The starting design was a 63-residue minibinder that laid its β-strands against a largely helical surface of a metallopeptidase family protein from a Verrucomicrobiota bacterium. Because every binding verdict here rests on scoring the interface of a predicted structure, neither structures nor outcomes were measured.

Target: MKTDLHRLAAESVRHIRSRLPAELRSASEPVVTLYQDVPDPAVLQQGFEPDLLGLFEGASRMEADPISSDSPPRIILYLENLWNLAGGDPKIFAEEVRTTYLHELGHFLGFDEDDLMMRNLD

Starting binder: MRRTLRLRGRIVRSPSVLLQSPGRFYVLGRVDDDLVLFAVTAPSREDLNGSENAEVVLRVPRR

Co-folded model of the target and the binder:
């Protein structure tokens, strides 16, 4: 039986998105999800490691300018790398997809860390 | 530089506020090795730390 990594990943992304609070789901609607096997050479030339699991590209929600945007914000998931990390286990693969997706979505949705006016309480 | 919040007794590393509206914040961060999304009821960003009105909305375990 062949494992269809794209189908498994897309199902995992749909699942985590269905669990998001409506405010976050709506705010992230512009983000396109793309699936590739491994990072392409252009990404590697930017200094990313070949075992990269995911990547957010484009303007974050705080930076978006509808007039000057060249392309939609996007999350790219690297399915061969995720599968290798999962050791060929579909359940672990689905978990790693959800973790990676939510992490990259955080880059799109995240506020400036300067807005966390945390006092050092440690 | 590492940053933390303490939400309902849990140490949250590298927190990001993903969205805020009046009295409500969504905070994403690590608790131990898990990626956790919190919904926090607080009057302002300054009141997030130590909030007892934090709910775990999603927890994604890391292996």
């Amino acid at each position: 039986m062949k494992t269809d990594l794209h189908r498994l990943a897309a199902e995992s992304v749909r699942h985590i998105r269905s669990r998001l609070p409506a405010e976050l789901r709506s705010a992230s609607e512009p983000v396109v999800t793309l699936y590739q096997d491994v990072p392409d050479p252009a990404v590697l030339q930017q200094g990313f490691e070949p075992d990269l699991l995911g990547l957010f590209e484009g303007a974050s929600r705080m930076e978006a300018d509808p007039i000057s945007s060249d392309s939609p914000p996007r999350i790219i998931l690297y399915l061969e790398n995720l599968w290798n990390l999962a050791g060929g286990d579909p359940k672990i693969f689905a978990e790693e997809v959800r973790t990676t997706y939510l992490h990259e979505l955080g880059h799109f949705l995240g506020f400036d860390e300067d807005d966390l006016m945390m006092r050092n309480l440690d | 530089m590492r940053r933390t919040l303490r939400l309902r007794g849990r140490i949250v590393r590298s927190p990001s506020v993903l969205l805020q509206s009046p009295g409500r914040f969504y905070v994403l961060g690590r608790v131990d090795d898990d990626l956790v999304l919190f919904a926090v009821t607080a009057p302002s960003r300054e009141d997030l730390n130590g909030s007892e009105n934090a709910e775990v909305v999603l927890r994604v375990p890391r292996r």

The binder's Leu18, Tyr26 and Leu37 gathered around the target's Leu24, while its Leu28 and Leu35 met the target's Leu102. Binder Val17 formed a backbone hydrogen bond with target Phe111, and near the other end of the chain, binder Leu58 lay against target Ile16 and Arg19. Each step changed the binder and was compared with the reference, the best design up to that point.

The first step put glutamine in place of Arg3, isoleucine in place of Pro15 and phenylalanine in place of Leu18. It ranked far worse, and no reliable bound arrangement emerged. Pro15 had rested on the target's Leu116 and Met118, and Leu18 on its Leu24, Gly106 and Leu109. Freeing the proline's backbone or crowding the leucine's site could each have been responsible.

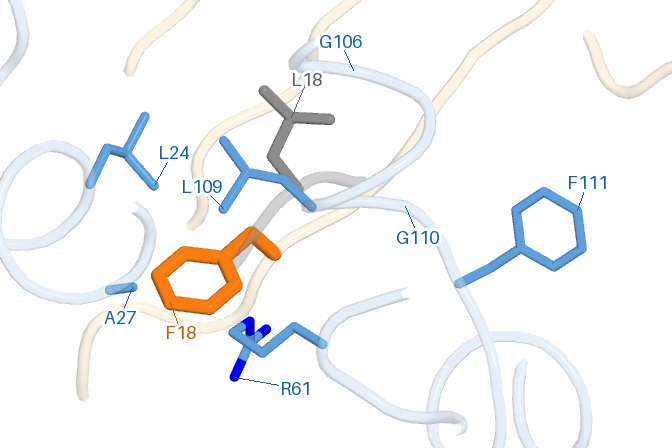
Phenylalanine in place of Leu18 near target Leu24, Gly106 and Leu109, with the old side chain gray, the new one orange and target residues blue. These views use one predicted model apiece and draw its polar contacts as dashes; the discussion ignores those that don't recur across predictions.

Next came glycine in place of Arg2, leucine in place of Val60 and isoleucine in place of Arg63. Predicted affinity decreased. Position 60 left the target's Arg98 and Thr99 for Ile16 and Leu102, while uncharged Ile63 could not keep the salt bridge to target Glu95. The binder shifted, and Val17 lost its backbone hydrogen bond, so the cost probably extended beyond the changed positions.

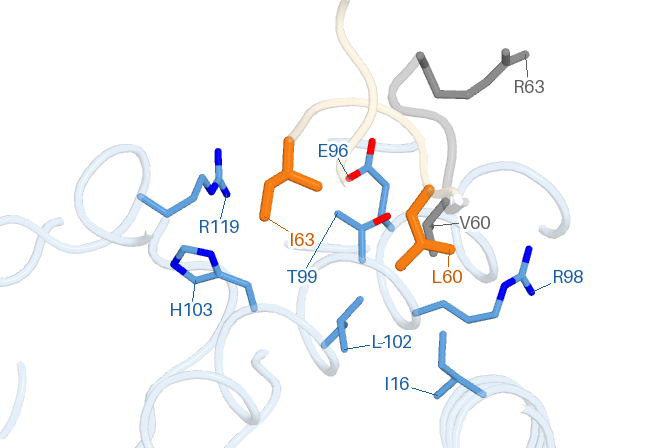
Leucine in place of Val60 and isoleucine in place of Arg63, with target Ile16, Arg98, Thr99 and Leu102.

Serine in place of Ala39, with isoleucine in place of Leu58, was strongly disfavored by the calculation. Ala39 had no steady hold on the target, and isoleucine preserved the hydrophobic character of position 58. The contacts do not explain why such mild changes left the placement uncertain.

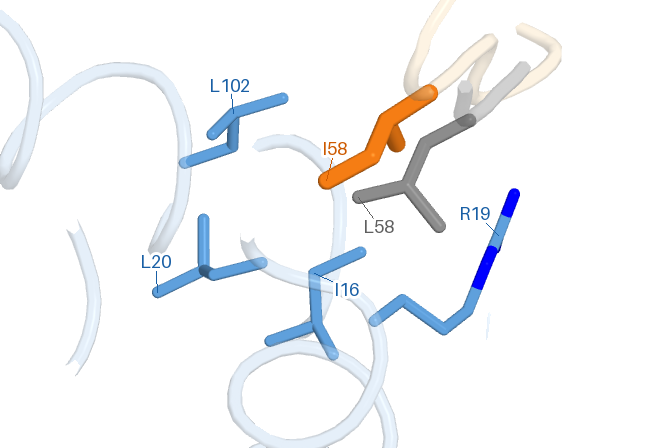
Isoleucine in place of Leu58, beside target Ile16, Arg19, Leu20 and Leu102.

Histidine in place of Arg2, histidine in place of Tyr26 and valine in place of Leu28 were together predicted to diminish binding greatly. No dependable complex was found. Tyr26 had covered the target's Pro21, Glu23 and Leu24 and hydrogen-bonded to Glu23, while Leu28 had reached target Leu102. Both replacements were shorter and may have fallen short of those partners.

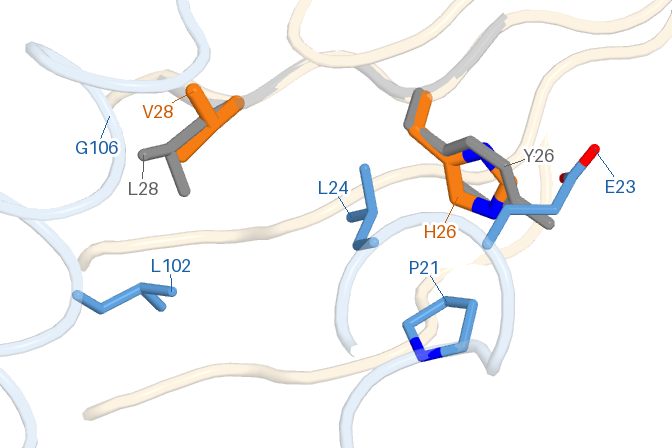
Histidine in place of Tyr26 and valine in place of Leu28, overlaid on the earlier pose near target Glu23, Leu24 and Leu102.

With tyrosine in place of Arg3, lysine in place of Val17 and aspartate in place of Asn49, the design ranked worse and its position became doubtful. Of the old residues, only Val17 had been firmly engaged, against the target's Phe111 and Leu116. A charged lysine plausibly suited those oily neighbors poorly.

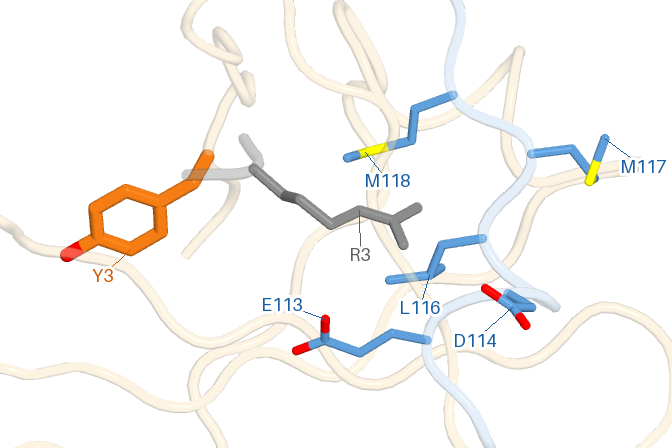
Tyrosine in place of Arg3, overlaid on the earlier pose near target Met117 and Met118.

Another step combined valine in place of Tyr26, tyrosine in place of Arg45 and lysine in place of Arg63. Predicted affinity fell sharply, without a credible docking. Arg45 had only grazed the target, and lysine kept the charge at position 63. Suspicion therefore fell on valine, which has neither tyrosine's broad ring nor a hydroxyl for the target's Glu23.

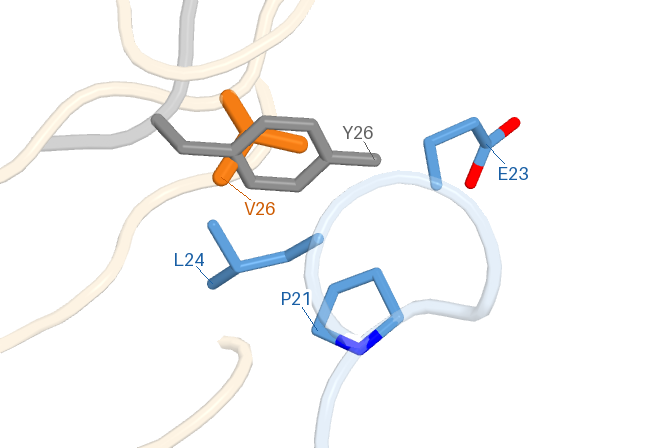
Valine in place of Tyr26, with target Pro21, Glu23 and Leu24.

Glutamate in place of Arg3, phenylalanine in place of Gln20 and isoleucine in place of Val57 ranked better, and this design became the reference. Gln20 had touched the target's Phe111, whereas Phe20 spread across its Glu23, Leu24, Ala27 and Arg61. An aromatic ring can cover both nonpolar residues and the hydrocarbon stems of charged ones, which may explain the gain, although it was not tested alone. Ile57 stayed on target Pro21, and Glu3 made no lasting contact. The binder also resettled: Val17 moved its backbone hydrogen bond to target Asp112, and Ser16 and Leu18 came against target Phe111.

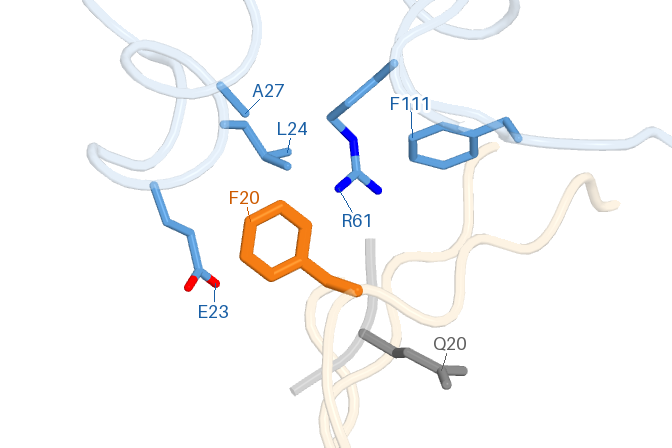
Phenylalanine in place of Gln20, among target Glu23, Leu24, Ala27, Arg61 and Phe111.

Threonine in place of Ile11, valine in place of Leu35 and isoleucine in place of Leu58 were jointly predicted to boost binding, and all were carried forward. Ile58 kept the target's Ile16, Arg19 and Leu102 and added Leu20. The smaller Val35 gave up target Leu102 but held Thr99, binder Val60 gained target Glu95, and Thr11 stayed clear of the interface. A snugger fit against the helices seems plausible. Ile58 had earlier belonged to a losing design, so its effect apparently depended on its company.

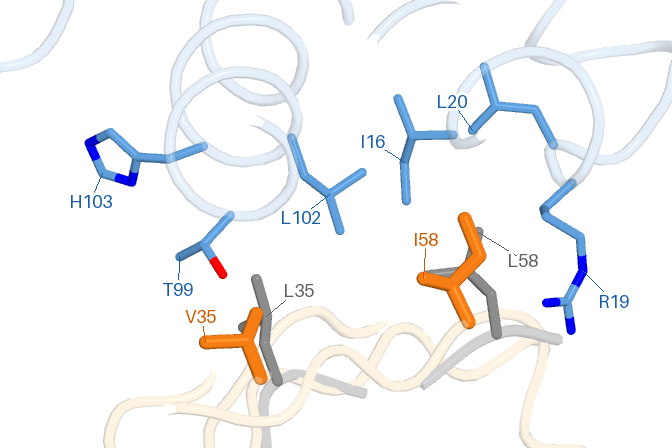
Isoleucine in place of Leu58 and valine in place of Leu35, with target Ile16, Leu20, Thr99 and Leu102.

The calculation strongly disfavored phenylalanine in place of Leu18, valine in place of Phe20 and isoleucine in place of Val60. Leu18 had nestled against the target's Leu109, Gly110 and Phe111, but the larger ring merely brushed Phe111. Val20 retained only target Glu23, Ile60 lost target Glu95, and binder Tyr26 lost its hydrogen bond. Every substitution was hydrophobic, suggesting that size and shape mattered too.

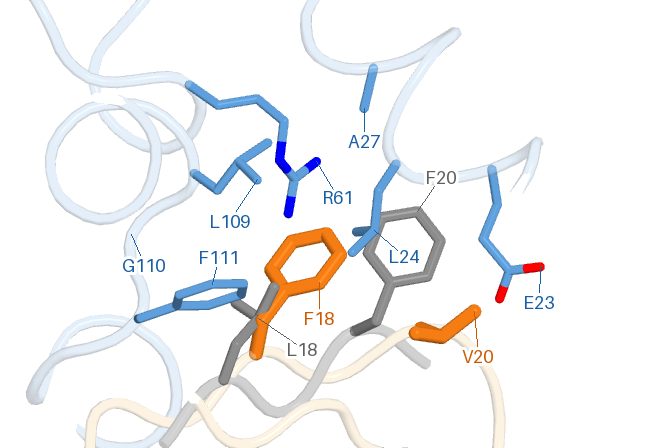
Phenylalanine in place of Leu18 and valine in place of Phe20, near target Glu23, Leu24 and Phe111.

Tyrosine in place of Ser16, arginine in place of Tyr26 and threonine in place of Val60 ranked far worse, leaving the binder without a convincing position. Little Ser16 had hydrogen-bonded to the backbone of target Phe111, where a ring might not fit. Arginine could in principle pair with target Glu23, but would poorly reproduce Tyr26's packing on target Pro21, Leu24 and Phe111.

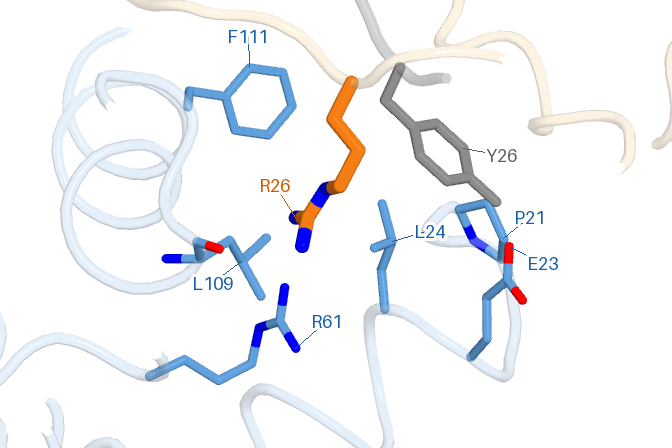
Arginine in place of Tyr26, overlaid on the earlier pose among target Pro21, Glu23, Leu24 and Phe111.

Valine in place of Leu28, arginine in place of Pro61 and tyrosine in place of Arg62 were predicted to be harmful. Val28 traded the target's Leu102 for Leu116 while keeping Phe111. The binder's new Arg61 leaned on target Glu95, but Tyr62 forfeited a salt bridge to target Glu96. As the binder moved, Ile58 also left target Leu102, and the new contacts apparently did not compensate.

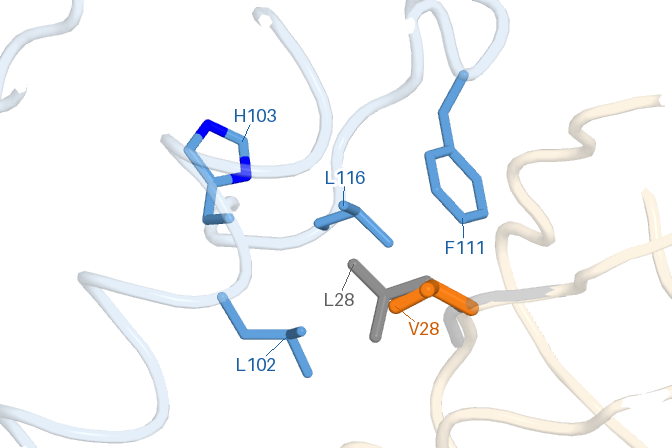
Valine in place of Leu28, with target Leu102, Phe111 and Leu116.

Predicted affinity decreased steeply with proline in place of Leu18 and leucine in place of Val35. Pro18 lost the target's Leu109, and Leu35 moved from target Thr99 to Leu102 and His103. In the shifted complex, binder Phe20 also lost target Ala27. Leu35 had been present in earlier references, making proline, which tends to distort a strand, the likelier cause.

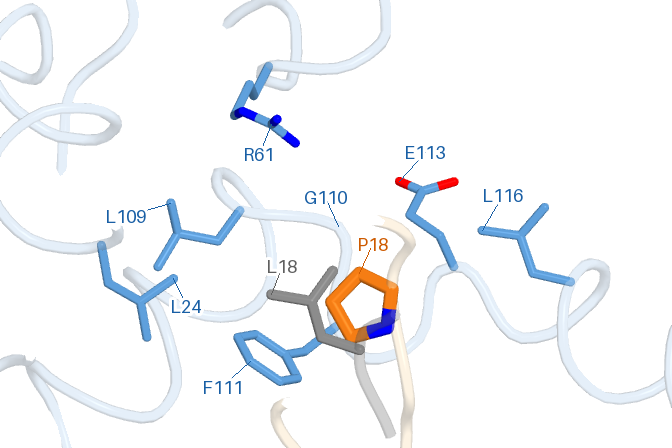
Proline in place of Leu18, near target Leu109, Gly110 and Phe111.

Aspartate in place of Asn53, valine in place of Ile57 and proline in place of Ile58 also ranked far worse. Position 53 remained disengaged, and Val57 still met the target's Pro21. Pro58, however, abandoned target Ile16, Leu20 and Leu102 and scarcely reached Arg19. The binder shifted and its Val60 came away from target Glu95 and Arg98, as though this strand had lost its anchor.

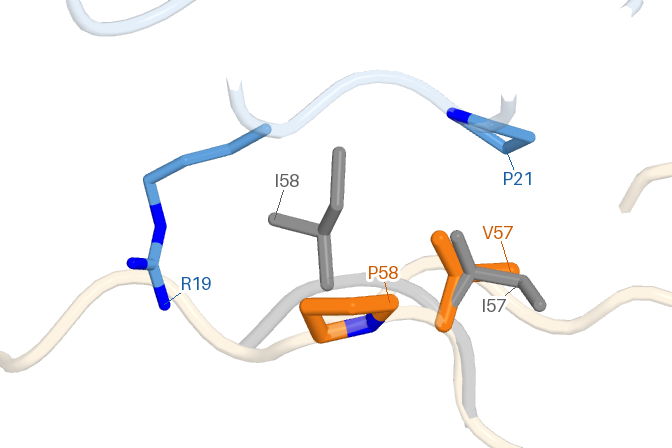
Proline in place of Ile58 and valine in place of Ile57, with the old binder overlaid on the new pose beside target Arg19 and Pro21.

A large loss of binding was predicted for histidine in place of Val17, tryptophan in place of Arg45 and lysine in place of Ile58. The complex could not be placed with confidence. Val17 and Arg45 had touched the target only lightly in the reference, but lysine brought a positive charge to a mostly nonpolar patch beside target Arg19, a probable mismatch.

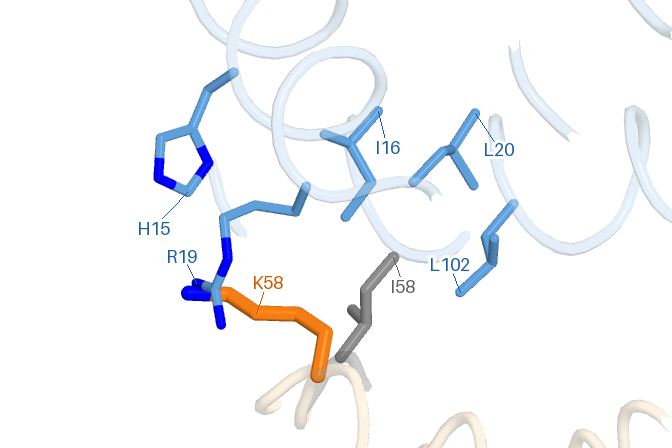
Lysine in place of Ile58, overlaid on the earlier pose near target Ile16, Arg19, Leu20 and Leu102.

Valine in place of Leu18, methionine in place of Phe20 and threonine in place of Ile58 were heavily disfavored, again with no trustworthy arrangement. Each altered a well-packed position, by shortening the side chain, removing the ring or adding a polar hydroxyl, so the blame could not be divided.

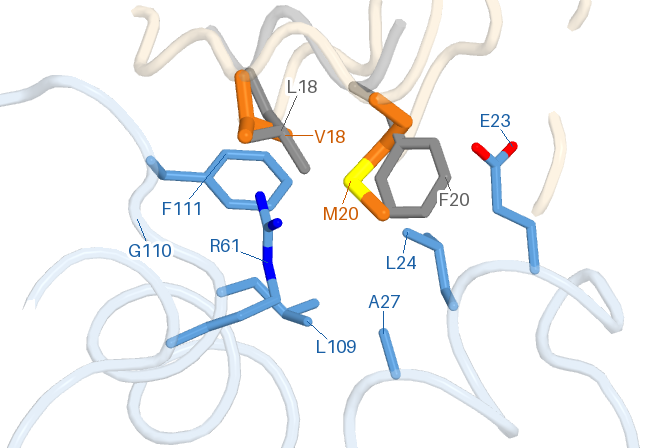
Methionine in place of Phe20 and valine in place of Leu18, near target Leu24, Ala27, Leu109 and Phe111.

The design with tryptophan in place of Leu28 and arginine in place of Leu37 ranked far below the reference and found no secure fit. Both leucines had pressed on the target's Phe111, with Leu28 also reaching its Leu102. Extra bulk and a buried charge could each disrupt such a hydrophobic cluster.

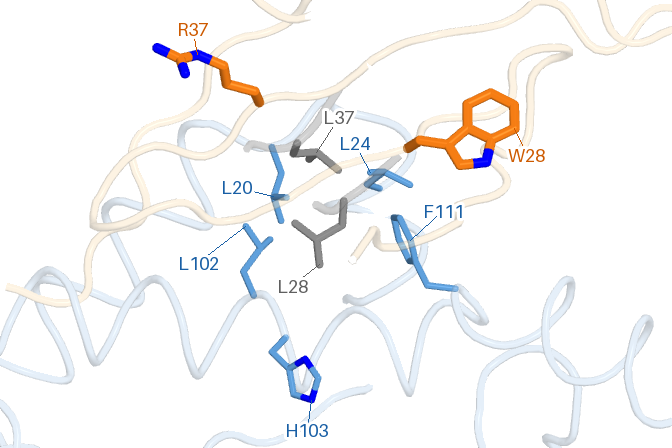
Arginine in place of Leu37 and tryptophan in place of Leu28, overlaid on the earlier pose near target Leu102 and Phe111.

Valine in place of Leu18, glutamate in place of Arg24 and alanine in place of Leu28 were predicted to be very harmful, and the binding mode was unresolved. Trimming both leucines probably left gaps around the target's Phe111. Binder Arg24 had also formed a salt bridge with target Glu23, which a glutamate would tend to repel.

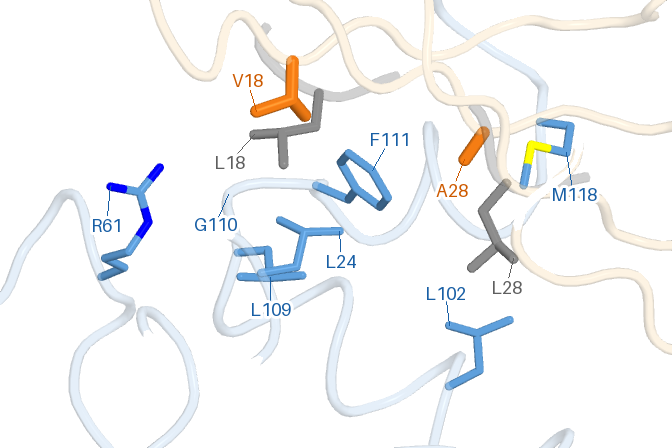
Valine in place of Leu18 and alanine in place of Leu28, with target Leu102, Leu109 and Phe111.

With serine in place of Tyr26, leucine in place of Arg45 and tyrosine in place of Val60, predicted affinity dropped markedly and no clear placement remained. Arg45 had been peripheral. Serine kept a hydroxyl but lacked the ring that had carried it to the target's Glu23, and tyrosine may have been too large where Val60 had met target Glu95 and Arg98.

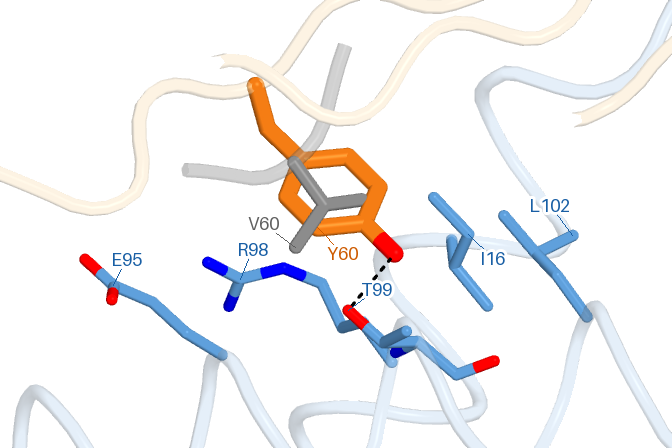
Tyrosine in place of Val60, near target Glu95, Arg98 and Thr99.

Alanine in place of Arg8, together with serine in place of Ala39, was favored by the calculation, and both changes were kept. Neither position touched the target consistently before or after, and binder Arg24 even lost its salt bridge to target Glu23, so the contacts do not account for the gain. Since Ser39 and Ile58 now coexisted in an improved design, their early failure as a pair evidently depended on the rest of the sequence.

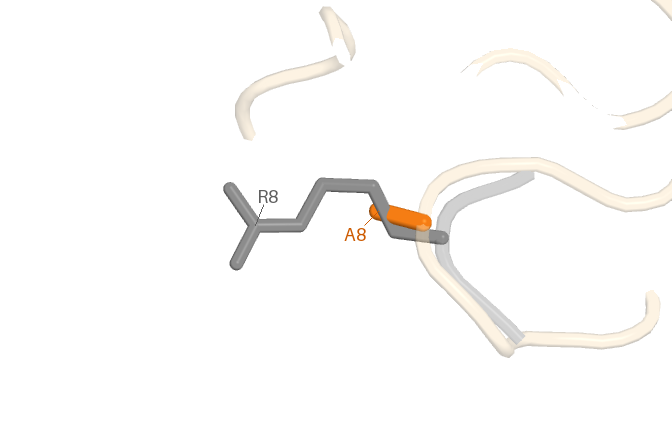
Alanine in place of Arg8, with no target residue close enough to be drawn.

That design was the best overall. It ranked far better than the start and had a confidently predicted interface, carrying Glu3, Ala8, Thr11, Phe20, Val35, Ser39, Ile57 and Ile58 as its changes.

Final binder: MRETLRLAGRTVRSPSVLLFSPGRFYVLGRVDDDVVLFSVTAPSREDLNGSENAEVIIRVPRR

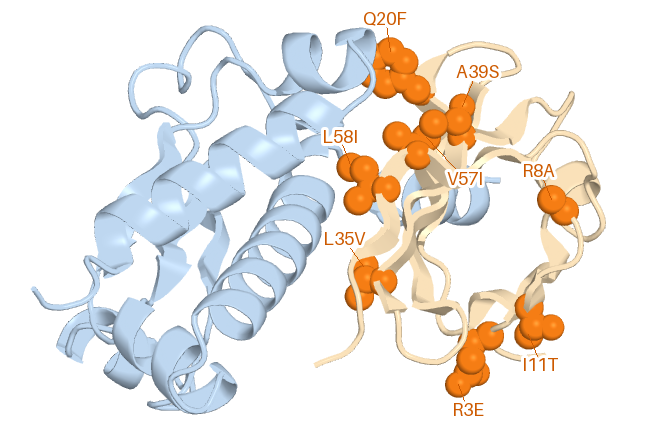
The final complex, with the target pale blue, the binder pale orange and side chains differing from the start as orange spheres.

For this target, the predictions favored a sheet presenting closely fitted nonpolar side chains. Binder leucines at 18, 28 and 37 surrounded the target's Phe111, while Ser16 and the backbone of Val17 hydrogen-bonded to target Asp112. Phenylalanine at binder position 20 and tyrosine at 26 covered target Glu23 and Leu24, and every design that replaced this tyrosine lost its reliable placement. Isoleucine at binder position 58 suited target Ile16, Arg19 and Leu20, supported by isoleucine at 57 on target Pro21 and compact valines at 35 and 60 along the helix bearing target Glu95, Arg98 and Thr99.

The predictions argued against enlarging or shrinking the binder's Leu18 and Leu28, removing either aromatic ring, enlarging Val60, putting proline at 18 or 58, and introducing charge at 37 or 58. Because changes always came in groups, these preferences are inferences, firmest where several different replacements pointed the same way.